# Mutating a minibinder against methylated-DNA--protein-cysteine methyltransferase

The target is methylated-DNA--protein-cysteine methyltransferase.

Target sequence: MSPGAFKRRGEGVEIAYGLHPSPFGPCFVGQTERGICALGFADGGEGNGEAVRAEFERRWPAARFHEDRAATAHVAARIFGERPADSTPLRLAVAGTNFQLKVWEALLRIPPGRITSYHALGQALGLPRSARAVGGAVAANPVSYLIPCHRVIRHTGRISHYEWGRSRKRVMLGWEAAHFGPAASDGA

Starting binder: DKRFLLIIDIYQTSNGRWYIIIYFFDDDDPKPKIFFVFDKNGNIIGAKTIDEDELDAIKKLIKR

Co-folded model of the target and the binder:
């Protein structure tokens, strides 16, 4: 698959997908030959993640989606498992505008168990009056959780809207605080 | 409206550190662009713009 096909919203791109259990509910995982290109979450009561799949099909209208539960099960296990079996990296393949990529790169710097605001993220990018544009780019993140858009909240401290549900965002933040915050290291 | 492709490799090691290598596609071939180093608590402790000449040394560092 060429970079040009990725840039053209998936023209000629094949996406293998599957829905798998995770600590945060059913997880939709999509991948190309270049890497994980889609990650989102479904509510357990909605028909096998059809709404989540439709959302990613909308984002990739020229791509062909095919279910491959076996291949994506291996990927999901590596995403949510405690220990990778080897030194093989998790590989993500994401496409966006230059601004979106800068925002997503900045998200990758936010540690688990920590949070920031849209305002602070804009300031870190040298764009102090850009919180709304930053918010748009954060929401456009195609690989949730691994690119940690859930770690950005409003400057007021309020949990903002999350495409995969505000409750799920709270659960992710709480889970990370328990496992990576000061309390998580209190083993004595 | 011009769109670009990133490839993001996330490595987690047994000693608790993890690393990210970001490759940027402007044309045909991926070029390494950024290297992040994180401690076991997820704090960033190193960040560097990198090129192809540095990539082999960085991958050897990750495997330690």
């Amino acid at each position: 698959m060429s970079p040009g096909a990725f840039k053209r919203r998936g023209e000629g791109v094949e996406i293998a997908y599957g829905l798998h259990p995770s600590p945060f509910g059913p997880c939709f995982v999509g991948q190309t030959e270049r890497g994980i290109c889609a990650l989102g979450f479904a509510d357990g009561g909605e028909g096998n993640g059809e709404a989540v799949r439709a959302e990613f099909e909308r984002r990739w209208p020229a791509a062909r989606f095919h279910e491959d539960r076996a291949a994506t099960a291996h990927v999901a296990a590596r995403i949510f498992g405690e220990r990778p079996a080897d030194s093989t990296p998790l590989r993500l393949a994401v496409a966006g505008t230059n601004f979106q990529l800068k925002v997503w790169e900045a998200l990758l710097r936010i540690p688990p168990g920590r949070i920031t605001s849209y305002h602070a993220l804009g300031q870190a990018l040298g764009l102090p009056r850009s919180a709304r544009a930053v918010g748009g780019a954060v929401a456009a993140n195609p690989v949730s959780y691994l690119i940690p858009c859930h770690r950005v909240i409003r400057h007021t401290g309020r949990i903002s809207h999350y495409e995969w549900g505000r409750s799920r965002k709270r659960v992710m933040l709480g889970w990370e605080a328990a496992h990576f915050g000061p309390a998580a290291s209190d083993g004595a | 409206d011009k769109r670009f492709l990133l490839i993001i490799d996330i490595y987690q090691t047994s000693n608790g550190r993890w690393y990210i290598i970001i490759y940027f596609f402007d044309d045909d071939d991926p070029k390494p662009k950024i290297f992040f180093v994180f401690d076991k608590n997820g704090n960033i402790i190193g960040a560097k713009t990198i090129d192809e000449d540095e990539l082999d040394a960085i991958k050897k560092l990750i495997k330690r």

Every structure and outcome here comes from computer prediction, not from an experiment.

## Phenylalanine 4 to serine, isoleucine 7 to serine, phenylalanine 36 to aspartate

What happens when three greasy binder residues turn polar?

Prediction: The variant ranks about level with the parent sequence, here the starting binder. Ser4 keeps its backbone hydrogen bond to target Gly96 but loses Asn98 and Leu101, and Ser7 only grazes the target. Asp36 gains a salt bridge to target Arg109, perhaps compensating. The mutations are dropped.

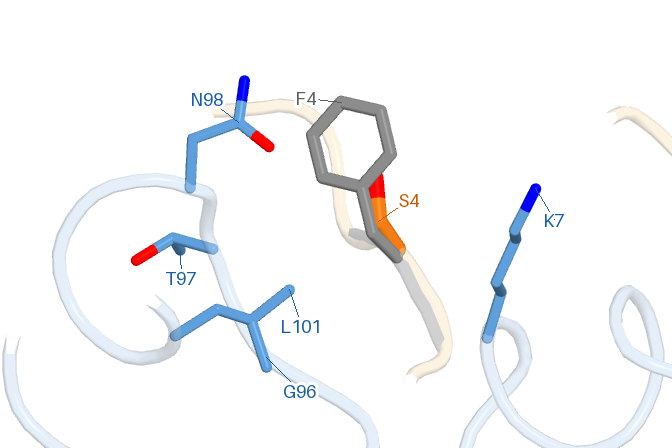
Phenylalanine 4 to serine near target Gly96, Asn98 and Leu101, with the old side chain gray, the new orange and target residues blue. These views use one predicted model apiece and draw its polar contacts as dashes; the text counts only contacts that most of the models share.

## Lysine 2 to proline, aspartate 27 to proline, phenylalanine 36 to asparagine

How do two loop prolines and an amide fare?

Prediction: The modelled interaction gets much weaker. Asn36 gives up packing on target Arg109 without aspartate's compensating charge, and binder Ile44 loses that arginine too. Both prolines remain peripheral, though they may constrain their loops.

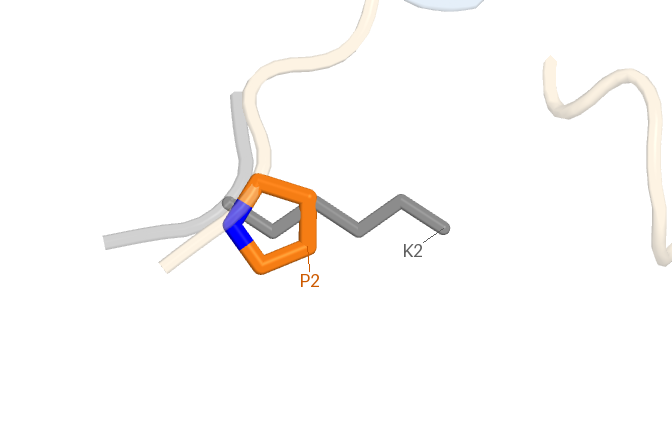
Lysine 2 to proline, with no target residue near enough to show.

## Isoleucine 22 to asparagine, tyrosine 23 to glutamine, glycine 42 to tyrosine

What do two strand amides and a loop aromatic do?

Prediction: This variant comes out far behind. Tyr42 reaches target Pro112, but binder Ile20 loses target Leu108. Positions 22 and 23 had little target contact, so the cost may lie in the binder's own fold.

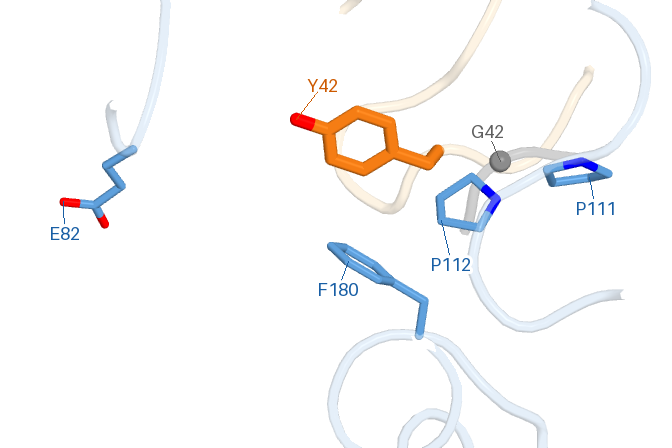
Glycine 42 to tyrosine near target Pro111 and Pro112.

## Arginine 3 to isoleucine, leucine 6 to methionine, asparagine 15 to leucine

How does this hydrophobic trio compare?

Prediction: It ranks worse. Ile3 still packs on the target but cannot make arginine's hydrogen bonds to the backbone of target Lys7 and Ala95. Met6 adds packing on target Val94 and Trp104, while Leu15 makes no lasting contact. The cause is not isolated.

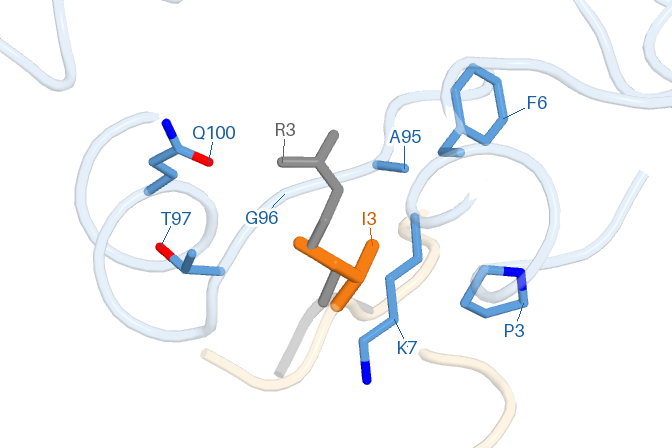
Arginine 3 to isoleucine near target Lys7, Ala95 and Gly96.

## Isoleucine 10 to leucine, phenylalanine 36 to leucine, phenylalanine 38 to tryptophan

What follows from reshaping these hydrophobic side chains?

Prediction: The variant falls far behind. Leu10 adds packing on target Leu90, Leu92 and Leu146, Leu36 retains target Arg109, and Trp38 spreads from target Leu108 to Pro112. These contacts do not explain the drop.

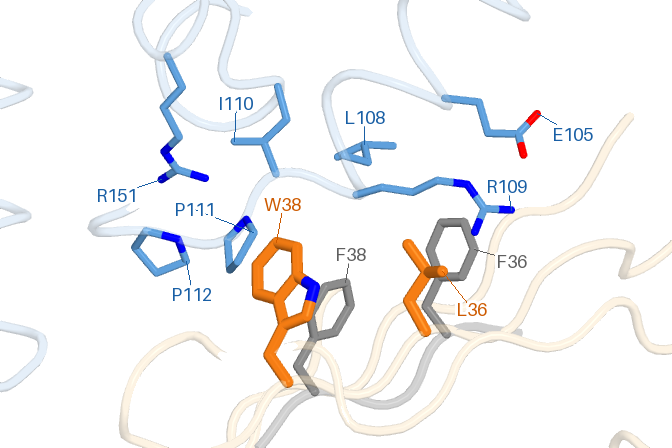
Phenylalanine 38 to tryptophan and phenylalanine 36 to leucine, beside target Leu108 through Pro112.

## Leucine 5 to glutamine, isoleucine 7 to aspartate, lysine 33 to glutamate

What do a polar strand face and a reversed charge bring?

Prediction: A much weaker modelled interaction. Gln5 loses target Ala93 and Val94, and Asp7 trades packing on target Arg91 and Ala93 for a salt bridge to Arg34. Glu33 forfeits the salt bridge to target Glu105, which may now repel it.

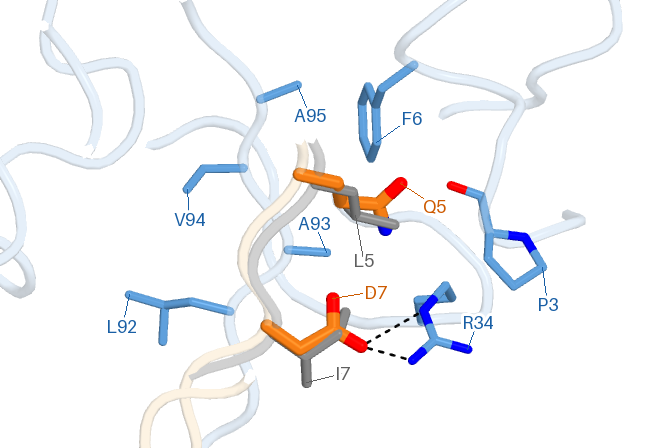
Leucine 5 to glutamine and isoleucine 7 to aspartate near target Arg34, Ala93 and Val94.

## Leucine 5 to phenylalanine, tyrosine 23 to leucine, phenylalanine 25 to methionine

Does relocating aromatic bulk matter?

Prediction: The variant ranks worse. Phe5 extends to target Arg34 and Ala95, while Met25 loses Arg34 and Leu23 drifts out of contact. Binder Ile44 also loses target Arg109. The losses may outweigh the new ring.

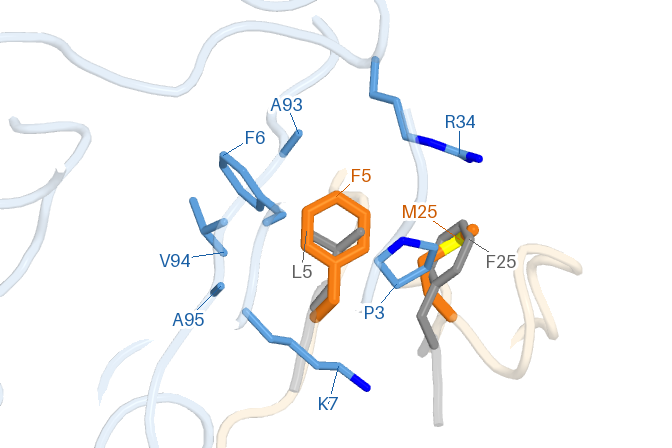
Leucine 5 to phenylalanine and phenylalanine 25 to methionine near target Pro3 and Arg34.

## Arginine 3 to histidine, phenylalanine 38 to tyrosine, alanine 47 to glycine

Where do two ring substitutions and a glycine land?

Prediction: Behind the parent sequence. His3 loses arginine's hydrogen bonds, and binder Phe25 loses target Pro3 and Arg34, although Tyr38 gains target Pro111. Gly47 makes no contact and may loosen its strand.

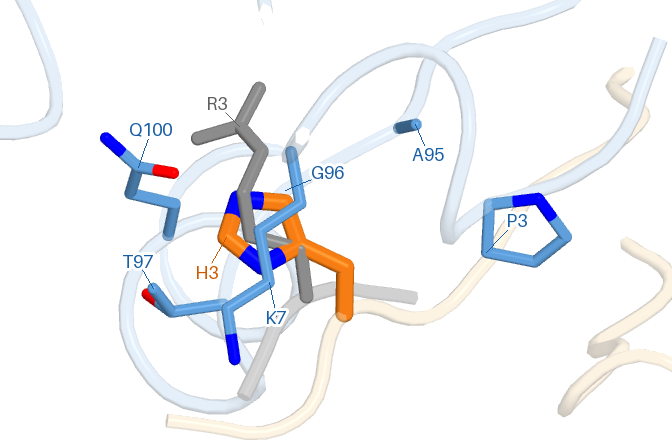
Arginine 3 to histidine near target Pro3, Lys7 and Gly96.

## Phenylalanine 25 to histidine, aspartate 27 to glycine, alanine 47 to leucine

What effect do these flanking mutations have?

Prediction: The ranking hardly moves, so the parent sequence stays. His25 keeps target Pro3 but loses Arg34, and Gly27 surrenders a marginal contact. Leu47 packs on target Arg109, possibly balancing the exchange.

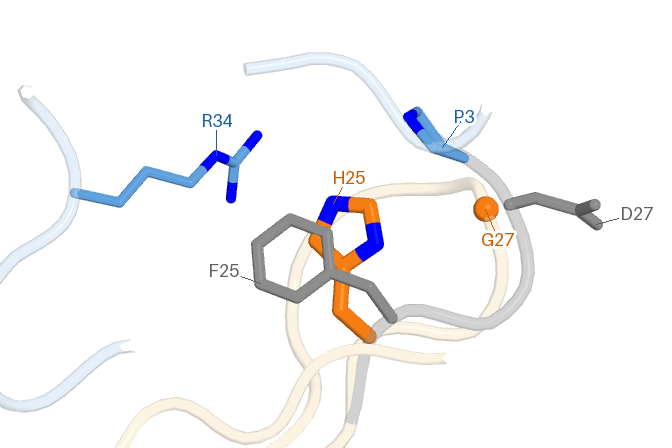
Phenylalanine 25 to histidine and aspartate 27 to glycine, with target Pro3 and Arg34.

## Isoleucine 10 to methionine, phenylalanine 36 to tyrosine, alanine 47 to leucine

What do longer side chains and a hydroxyl change?

Prediction: The variant comes out about even and is set aside. Met10 reaches target Leu92 and Leu146, and Tyr36 hydrogen bonds to target Glu105 and Arg109. Leu47 only brushes Arg109 this time. The extra contacts bring no clear advantage.

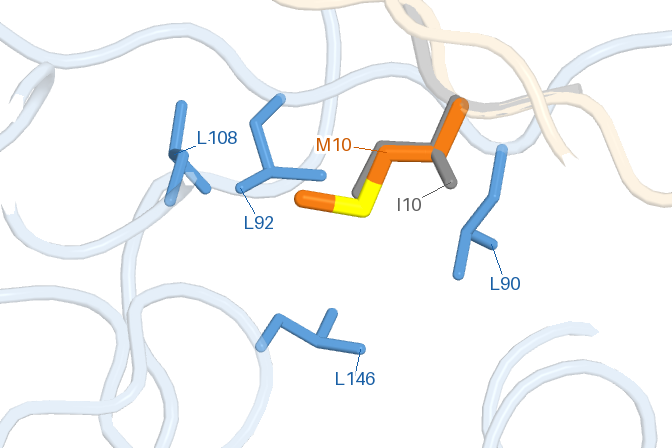
Isoleucine 10 to methionine among target Leu90, Leu92, Leu108 and Leu146.

## Leucine 6 to methionine, phenylalanine 24 to isoleucine, glutamate 54 to aspartate

How does methionine 6 fare with different partners?

Prediction: The modelled interaction gets stronger, and this becomes the parent sequence. Met6 again extends its packing from target Leu101 to Val94 and Trp104, while Ile24 largely withdraws from Leu101. Asp54 makes no steady target contact. Flexible methionine may fit this hydrophobic patch better beside a smaller residue 24, but its earlier showing argues against crediting it alone.

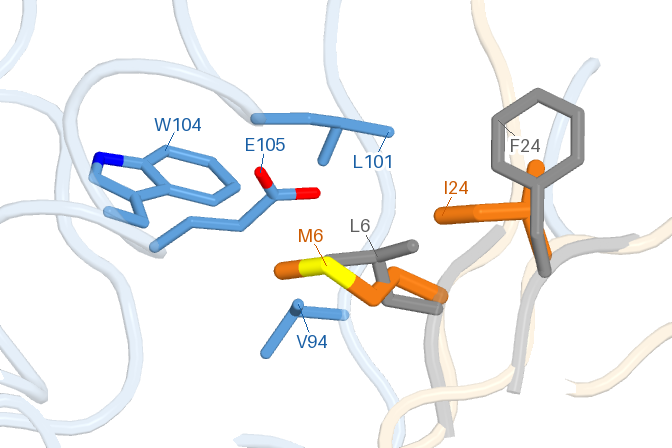
Leucine 6 to methionine and phenylalanine 24 to isoleucine near target Val94, Leu101 and Trp104.

## Phenylalanine 4 to tyrosine, tyrosine 11 to leucine, isoleucine 22 to valine

What comes of adding a hydroxyl and trimming two side chains?

Prediction: The variant ranks worse than the new parent sequence. Tyr4 keeps target Gly96, Asn98 and Leu101, Leu11 keeps target Pro89, and Val22 remains marginal. The contacts offer no explanation.

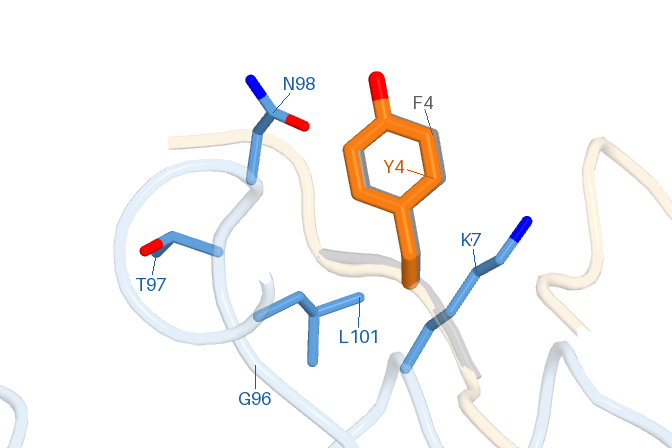
Phenylalanine 4 to tyrosine near target Gly96, Asn98 and Leu101.

## Serine 14 to lysine, isoleucine 22 to valine, asparagine 43 to glutamate

How do two loop charges and a smaller strand residue rank?

Prediction: About the same, so none is kept. Lys14 reaches target Ala85, Glu43 forms a salt bridge with target Arg114, and Val22 changes little. Exposed salt bridges often add little because water competes for the charges.

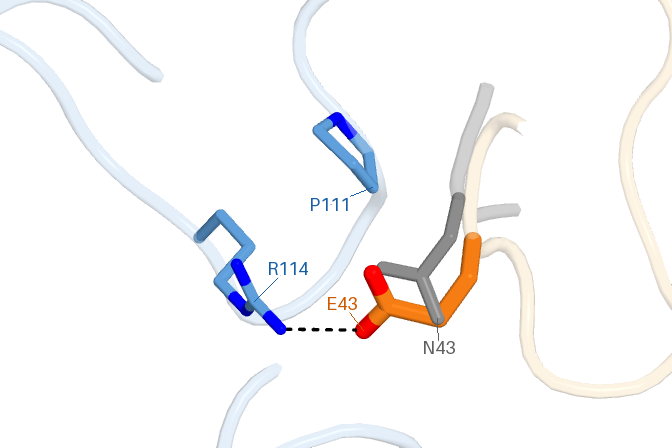
Asparagine 43 to glutamate near target Pro111 and Arg114.

## Arginine 3 to isoleucine, phenylalanine 4 to tyrosine, leucine 5 to arginine

What if the arginine moves two places along, past a tyrosine?

Prediction: The variant comes out ahead and becomes the parent sequence. Ile3 trades a hydrogen bond to target Ala95 for added packing on Arg8 and Thr97. Tyr4 keeps target Gly96 and Asn98 but loses Leu101. Arg5 loses leucine's packing and sits near the like-charged target Arg34. These contacts hardly explain the gain, and since Ile3 and Tyr4 each appeared in a lower-ranked variant, context probably matters.

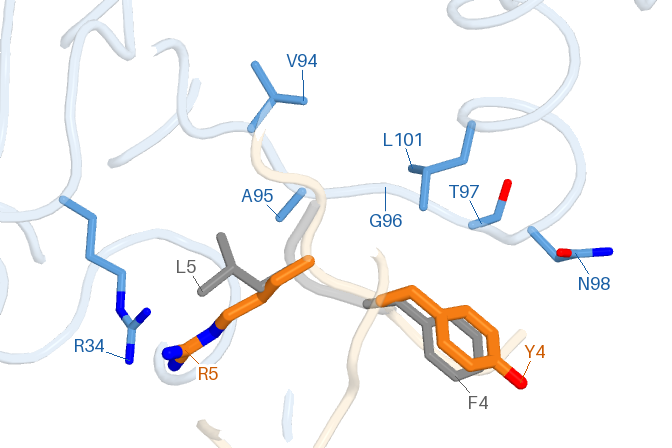
Leucine 5 to arginine and phenylalanine 4 to tyrosine near target Arg34, Gly96 and Asn98.

## Aspartate 1 to glutamate, isoleucine 7 to tyrosine, aspartate 28 to glycine

What happens with a longer acid, a new ring and a loop glycine?

Prediction: The ranking is essentially unchanged, and the parent sequence stands. Glu1 keeps target Thr97, and Tyr7 shifts from target Arg91 to Arg34 and Ala93. Gly28 loses its salt bridge and hydrogen bond to Arg34, but binder Asp9 gains a salt bridge there, perhaps offsetting this.

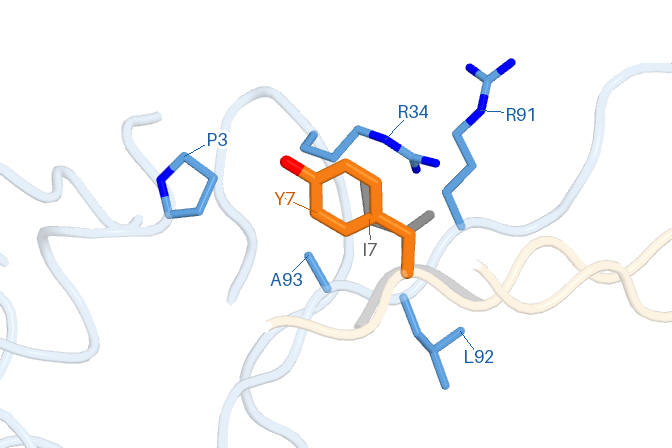
Isoleucine 7 to tyrosine near target Arg34, Arg91 and Ala93.

## What this target wants

The best design ranks above the start and has a confidently predicted interface. It carries Ile3, Tyr4, Arg5, Met6, Ile24 and Asp54.

Final binder: DKIYRMIIDIYQTSNGRWYIIIYIFDDDDPKPKIFFVFDKNGNIIGAKTIDEDDLDAIKKLIKR

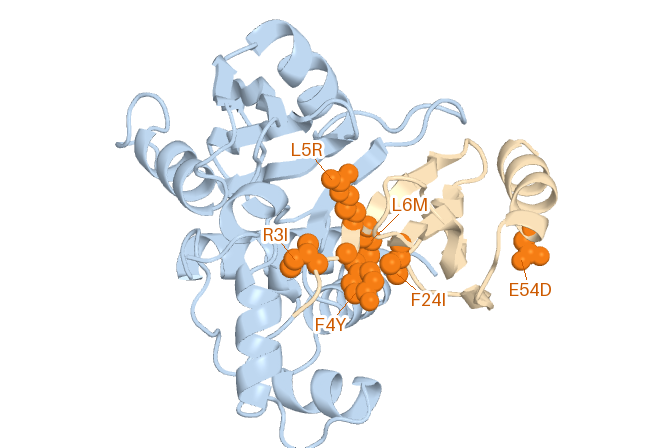
The final complex, with the target pale blue, the binder pale orange and mutated side chains as orange spheres.

The predictions favor pairing strand with strand: binder positions 4, 6, 8 and 10 make backbone hydrogen bonds to target Gly96, Val94, Leu92 and Leu90. Hydrophobic side chains support that pairing. Met6, alongside Ile24, meets target Val94, Leu101 and Trp104, while Ile8, never mutated, meets target Leu92, Leu108 and Ile147. Binder Ile3 and Tyr4 cover target Gly96 to Asn98, and binder Asp9 and Asp28 suit target Arg91 and Arg34.

At binder position 36, the predictions favor an aromatic ring against target Arg109 and appear to tolerate aspartate. They disfavor combinations containing loop prolines, amides at 22 and 23, larger rings at 38, or Gln5 with Asp7 and Glu33. These mutations came in groups, so none can be blamed alone, and extra contacts do not reliably improve the predicted interaction.